Biochemist: A strand histidine sits at the heart of this site on a bacterial HicA family toxin, touched by both helices of a 69-residue minibinder.

The target sequence is: MSKLPIIKARQLFKVLKLLGFTQTHGKGSHFFFAHPDGRTTVVPVHPKEDIGKGLLRAILRDIEISVDRLNDLLKSKL

The starting binder is: MPMSEEEYEAEAERLAAEEREILRDFVREQRARGASPELIDRKIRRIRRLFDIMFEELEERRRRRRRRR

Backbone model:
């Protein structure tokens, strides 16, 4: 019964880096992240706005982690 | 979280421009690395899907704009 968290881009960047993703390219407000195993995603950078829930779900699918895993990672590096 | 028509238009234009830039740079890099056309095409579709969701969320914010200001 895990609830999708309400987070901002900076929190998601920390999770991506913990998972081994690196920012490889980005101009403006959308950053591209890639993992050596070929997984990729795009994260919008709007410092004061929460990431939309639909977008966050799609990002989690692309990086292949569950909501439970996301929540665990957010807790371990507060 | 209402947004004005001007805010919607500016954000939509920014989103489209950034999508084009990310896809262009990604394809260029993958071709330079010798990635297969199938792999590149699959990744293009994933990137485009993320931007499609961003456009949908932007449109939802537009529909909730305030009328009495």
């Amino acid at each position: 019964m895990s609830k999708l968290p309400i987070i901002k881009a900076r929190q998601l960047f920390k999770v991506l880096k913990l998972l081994g993703f690196t920012q490889t390219h980005g101009k403006g407000s959308h950053f591209f992240f890639a993992h050596p195993d070929g997984r990729t995603t795009v994260v919008p950078v709007h410092p004061k706005e929460d990431i939309g829930k639909g977008l966050l779900r799609a990002i989690l699918r692309d990086i292949e982690i569950s909501v439970d895993r996301l929540n665990d990672l957010l807790k371990s590096k507060l | 979280m209402p947004m004005s028509e001007e805010e919607y238009e500016a954000e939509a234009e920014r989103l489209a421009a950034e999508e084009r830039e990310i896809l262009r740079d990604f394809v260029r890099e993958q071709r330079a690395r010798g990635a297969s056309p199938e792999l590149i095409d699959r990744k293009i579709r994933r990137i485009r899907r993320l931007f499609d969701i961003m456009f949908e969320e932007l449109e939802e914010r537009r529909r909730r704009r305030r009328r009495r200001r």

Structural biologist: However plausible they sound, the structures and binding effects here are all computed, and none is measured.

Biochemist: In the first round, what's E57L likely to do to binding?

Structural biologist: Likely diminish it greatly. Binder E57, in helix 2, rests against target G52 and hydrogen-bonds to the backbone of G54 and L55. With leucine, no reliable binding arrangement emerges, probably because a hydrocarbon side chain cannot make those bonds. The starting design remains our baseline, the best so far.

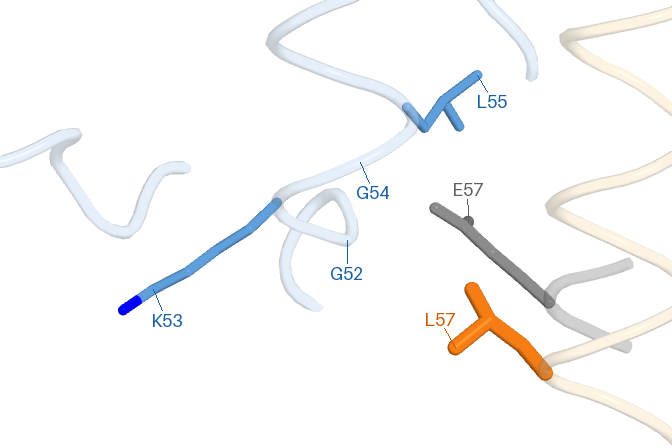
E57L beside target G52, K53, G54 and L55, with the old side chain gray, the new one orange and target residues blue. These views use one predicted model apiece and draw its polar contacts as dashes; the description keeps to bonds found in a majority of the models.

Biochemist: Does the D25L variant show enhanced affinity over the baseline?

Structural biologist: No, predicted affinity is comparable, so the edit is left behind. Aspartate and leucine both lie against target H25 from helix 1, suggesting that this contact needs no charge.

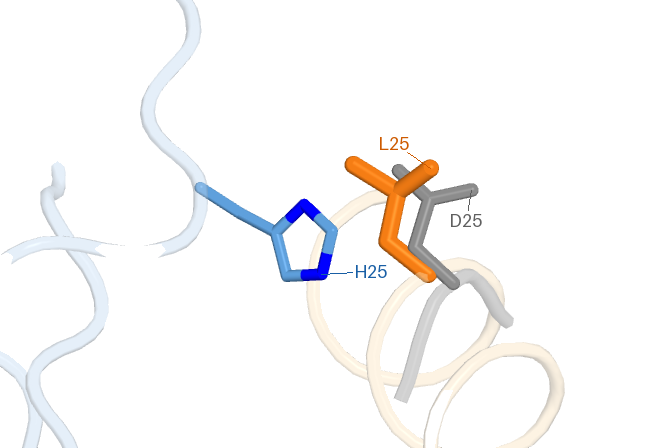
D25L beside target H25.

Biochemist: True or false: R49W would boost the binder's affinity.

Structural biologist: False; predicted affinity goes down, and R49 stays. This helix 2 arginine sits near the similarly charged target R61. Tryptophan replaces that pairing with a packing contact, but binder E18 stops nestling against target H30, which may outweigh any relief from repulsion.

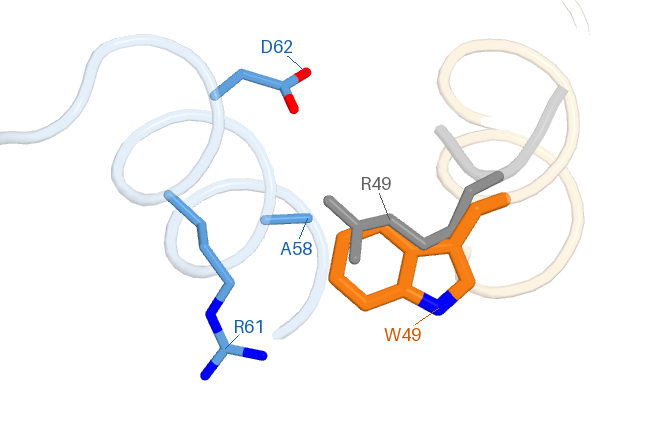
R49W with target A58, R61 and D62.

Biochemist: Tell me whether K43R, I47V, R49K and L50F together improve affinity.

Structural biologist: No, predicted affinity drops sharply, and none is kept. In the baseline's helix 2, K43 bonds to target G38, I47 meets target F32, and L50 fits among target T41, V42, L55 and A58. The variant cannot be placed with confidence. Phenylalanine might crowd that hollow, but no single edit can be blamed.

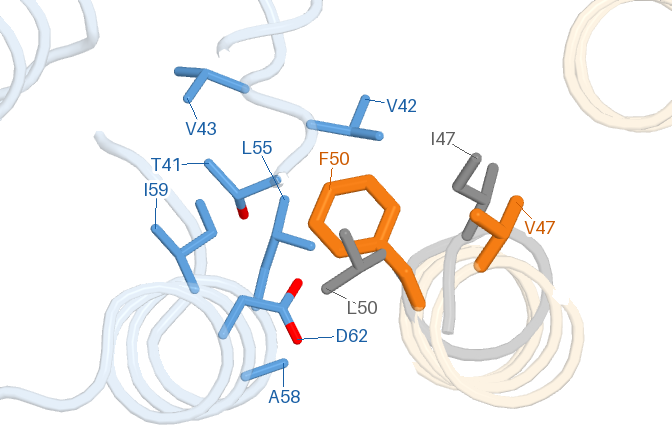
L50F and I47V with target T41, V42, L55 and A58.

Biochemist: What are E11L, I47V, L50I and F51Q likely to do together?

Structural biologist: Likely diminish binding greatly, so the baseline stands. Originally, binder E11 grazes target H46, while I47, L50 and F51 cover a largely nonpolar patch, with F51 against target H30 and V42. The variant has no convincing docked position. Reshaping that cluster and making it more polar could explain this, though the edits aren't separated.

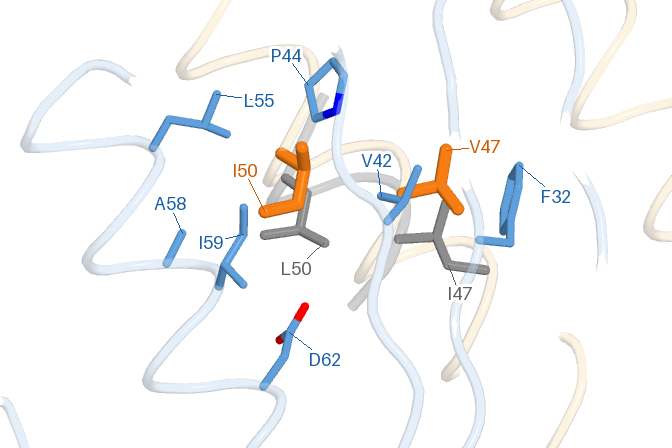
L50I and I47V with target F32, V42, L55 and A58.

Biochemist: Does I53W show enhanced affinity over the baseline?

Structural biologist: No, it is predicted to be much diminished, and I53 stays. This helix 2 isoleucine lies against target G54 and L55. Tryptophan leaves the binding geometry uncertain, perhaps because its double ring fits poorly so near the target's helix.

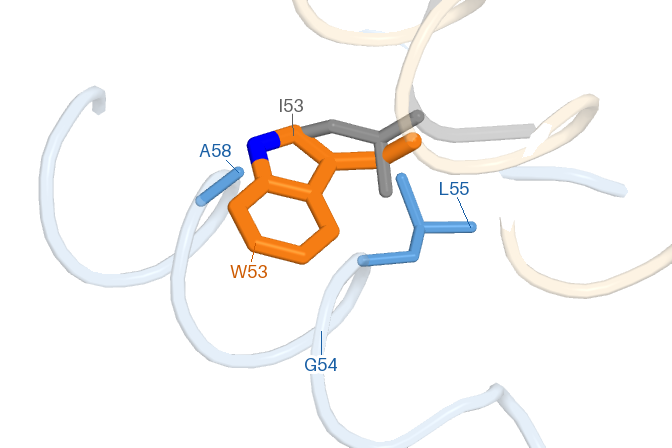
I53W with target G54, L55 and A58.

Biochemist: True or false: M54K would boost affinity.

Structural biologist: False; computed affinity falls steeply, so methionine remains. From helix 2 it touches target H30 and L55, whereas lysine yields no dependable complex. The likely cost is burying a charge where a nonpolar side chain fits.

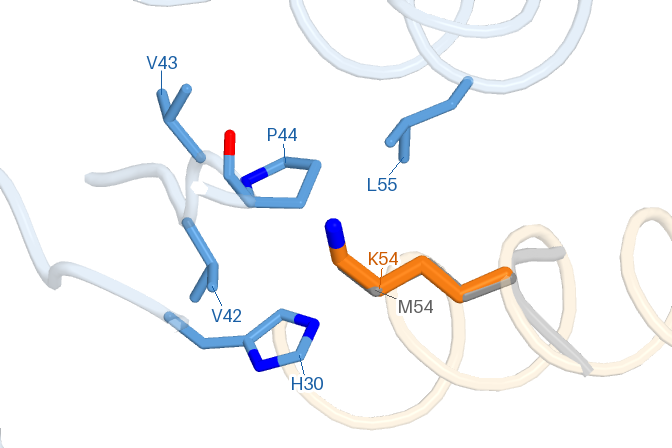
M54K, laid onto the earlier design's pose, with target H30, V42, P44 and L55.

Biochemist: Can you tell me whether K43E improves affinity?

Structural biologist: Predicted affinity drops heavily, and the edit is discarded. Binder K43 hydrogen-bonds to the backbone of target G38; with glutamate, the binder finds no clear placement. Presumably the backbone carbonyl needs a donor, which a carboxylate cannot supply.

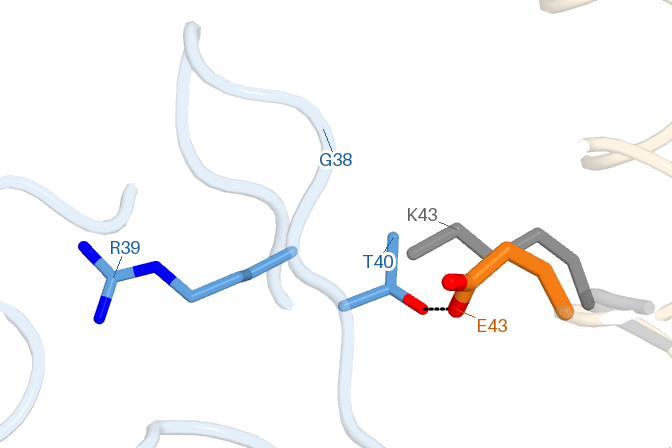
K43E with target G38, R39 and T40.

Biochemist: What's L15G likely to do to binding?

Structural biologist: Likely enhance it greatly, and this becomes the baseline. Binder L15, in helix 1, presses against target H30, which glycine only brushes. The contacts alone don't explain the gain, and glycine usually destabilizes helices. Possibly removing bulk lets the histidine settle better among its other partners.

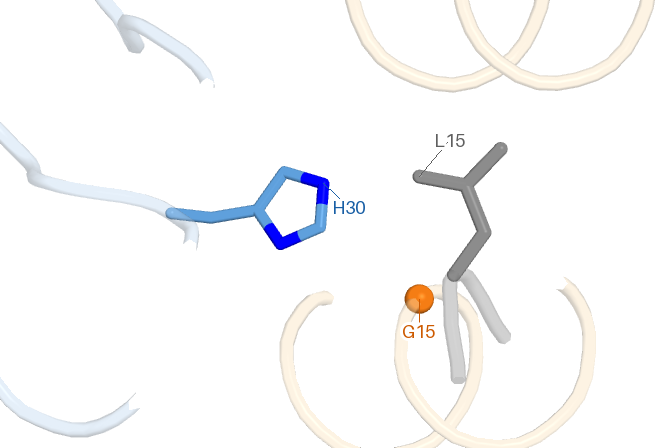
L15G beside target H30.

Biochemist: Does the variant with E18D, D25N, R33K and R65A show enhanced affinity over that baseline?

Structural biologist: Yes, predicted affinity is enhanced, and all four carry forward. In helix 1, the shorter D18 keeps glutamate's hydrogen bonds to the backbone of target S29 and H30 and to the H30 side chain, and now also sits snugly against H30. Binder N25 firms up a by now faint contact with target H25. Binder positions 33 and 65 make no lasting contact either way. A closer fit may help, but the credit belongs to the set.

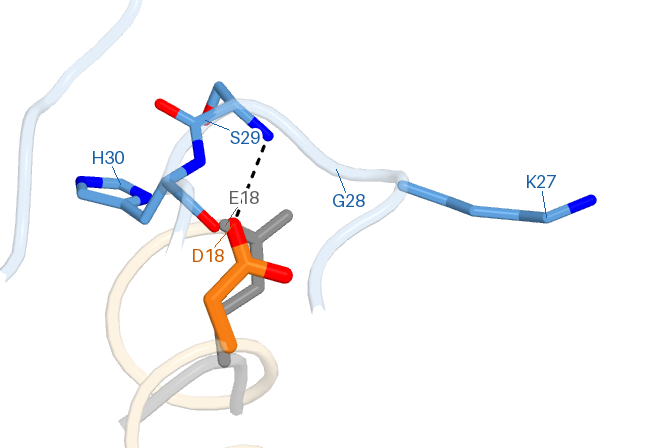
E18D with target K27, G28, S29 and H30.

Biochemist: True or false: F51T would boost affinity.

Structural biologist: False; modelled affinity goes far down, so F51 stays. Its ring reaches from helix 2 to target H30 and V42. Threonine hydrogen-bonds to H30 instead, while binder D18 loosens its hold on that histidine and binder N25 loses target H25. New contacts elsewhere along helix 2 apparently cannot replace the aromatic bulk.

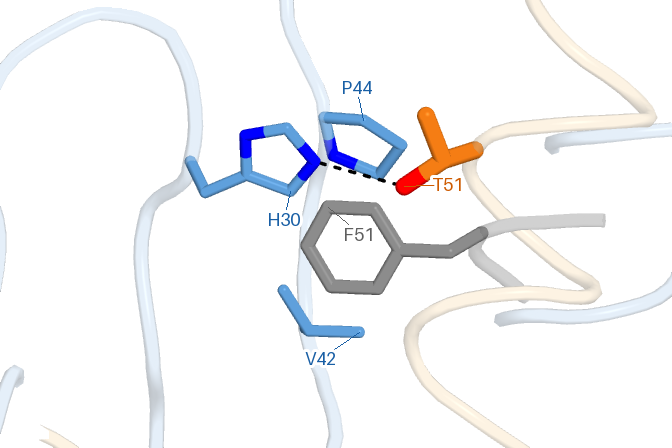
F51T with target H30, V42 and P44.

Biochemist: Tell me whether E11L, F26I, R46E and I53Y together improve affinity.

Structural biologist: No, expected affinity drops, and the baseline holds. Binder L11 loses glutamate's hydrogen bond to target H46, I26 still meets target F32, and Y53 spreads over target G54, L55 and A58. R46E turns a salt bridge with target D62 into a pairing of like charges. Among other shifts, binder E57 loses its backbone bond to target L55. The charge reversal is a plausible culprit, but this round doesn't isolate it.

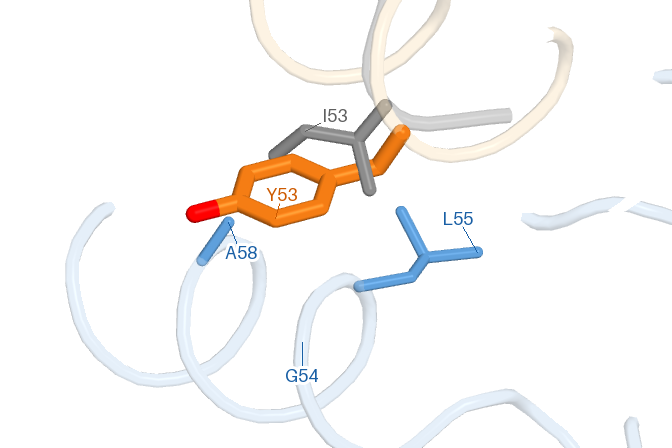
I53Y with target G54, L55 and A58.

Biochemist: What's E11A likely to do to binding?

Structural biologist: Likely nothing, and it isn't adopted. Alanine gives up the hydrogen bond from helix 1 to target H46 and makes no persistent contact, so glutamate seems to bring little net benefit there.

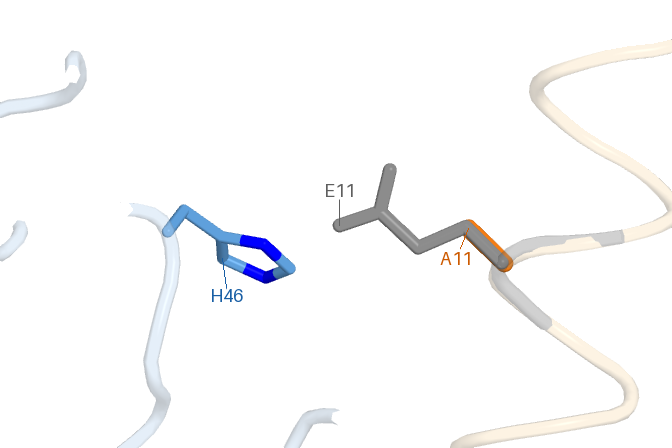
E11A beside target H46.

Biochemist: Does D18S show enhanced affinity over the baseline?

Structural biologist: No, it is predicted to be comparable, so D18 remains. Serine loses the backbone bonds to target S29 and H30 but still touches and hydrogen-bonds to the histidine, which may be enough. Binder I22 meanwhile shifts from target H30 to V42.

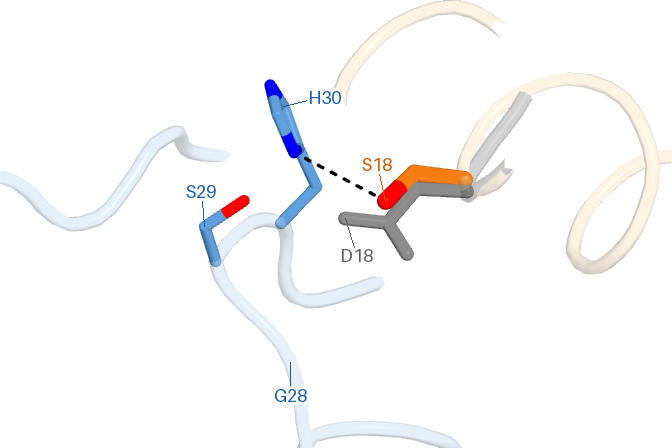
D18S with target G28, S29 and H30.

Biochemist: True or false: I22N would boost affinity.

Structural biologist: False; predicted affinity plunges, and isoleucine is retained. From helix 1 it spans target H30 and F32. Asparagine reaches only F32, and binder F51 replaces binder F26 against that ring. A polar amide probably makes a poor filler between two aromatic side chains.

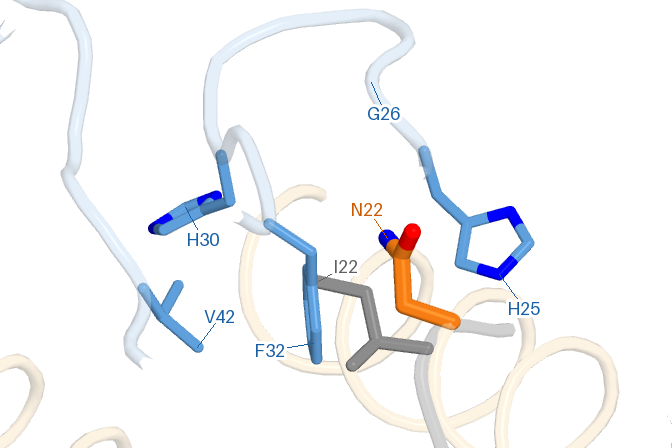
I22N with target H25, H30, F32 and V42.

Biochemist: Can you tell me whether E11R improves affinity?

Structural biologist: Yes, predicted affinity improves, and the edit is kept. Arginine lies along target H46 instead of hydrogen-bonding to it, and forms a salt bridge with target E49, although binder E7 now sits near that same negative charge. Since alanine makes no apparent difference, the gain probably comes from arginine's new contacts rather than from removing glutamate.

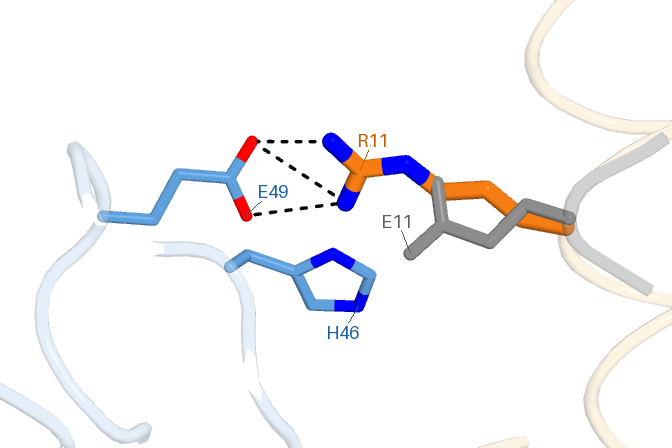
E11R with target H46 and E49.

Biochemist: Which design comes out best overall?

Structural biologist: The one carrying E11R, L15G, E18D, D25N, R33K and R65A. It is predicted to bind far better than the start, with a confidently modelled interface.

Its sequence is: MPMSEEEYEARAERGAADEREILRNFVREQRAKGASPELIDRKIRRIRRLFDIMFEELEERRRRARRRR

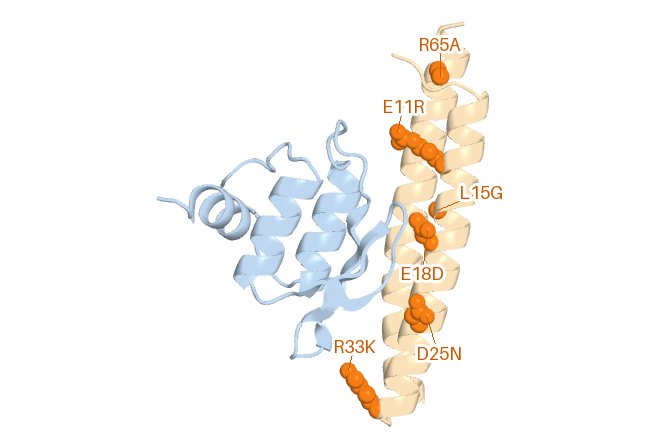
The whole final complex, with the target pale blue, the binder pale orange and side chains that differ from the start as orange spheres.

Biochemist: So what does this target want from a binder?

Structural biologist: The predictions favor a nonpolar core. Binder I22, F51 and M54 surround target H30, binder F26 and I47 cover target F32, and binder L50 and I53 meet target L55. Near H30, they favor tiny glycine over leucine at binder position 15 and accept a short hydrogen-bonding side chain, aspartate or serine, at 18. Position 25 appears tolerant.

Around that core, they favor matched polar partners: binder K43 and E57 for the target's backbone, and binder R11 for target H46 and E49. Binder R46 and R61 also form salt bridges, with target D62 and E49 respectively, though neither is tested alone. They disfavor polar replacements at binder positions 22, 51 and 54, tryptophan at 49 or 53, and edits that sacrifice the backbone hydrogen bonds made by 43 and 57.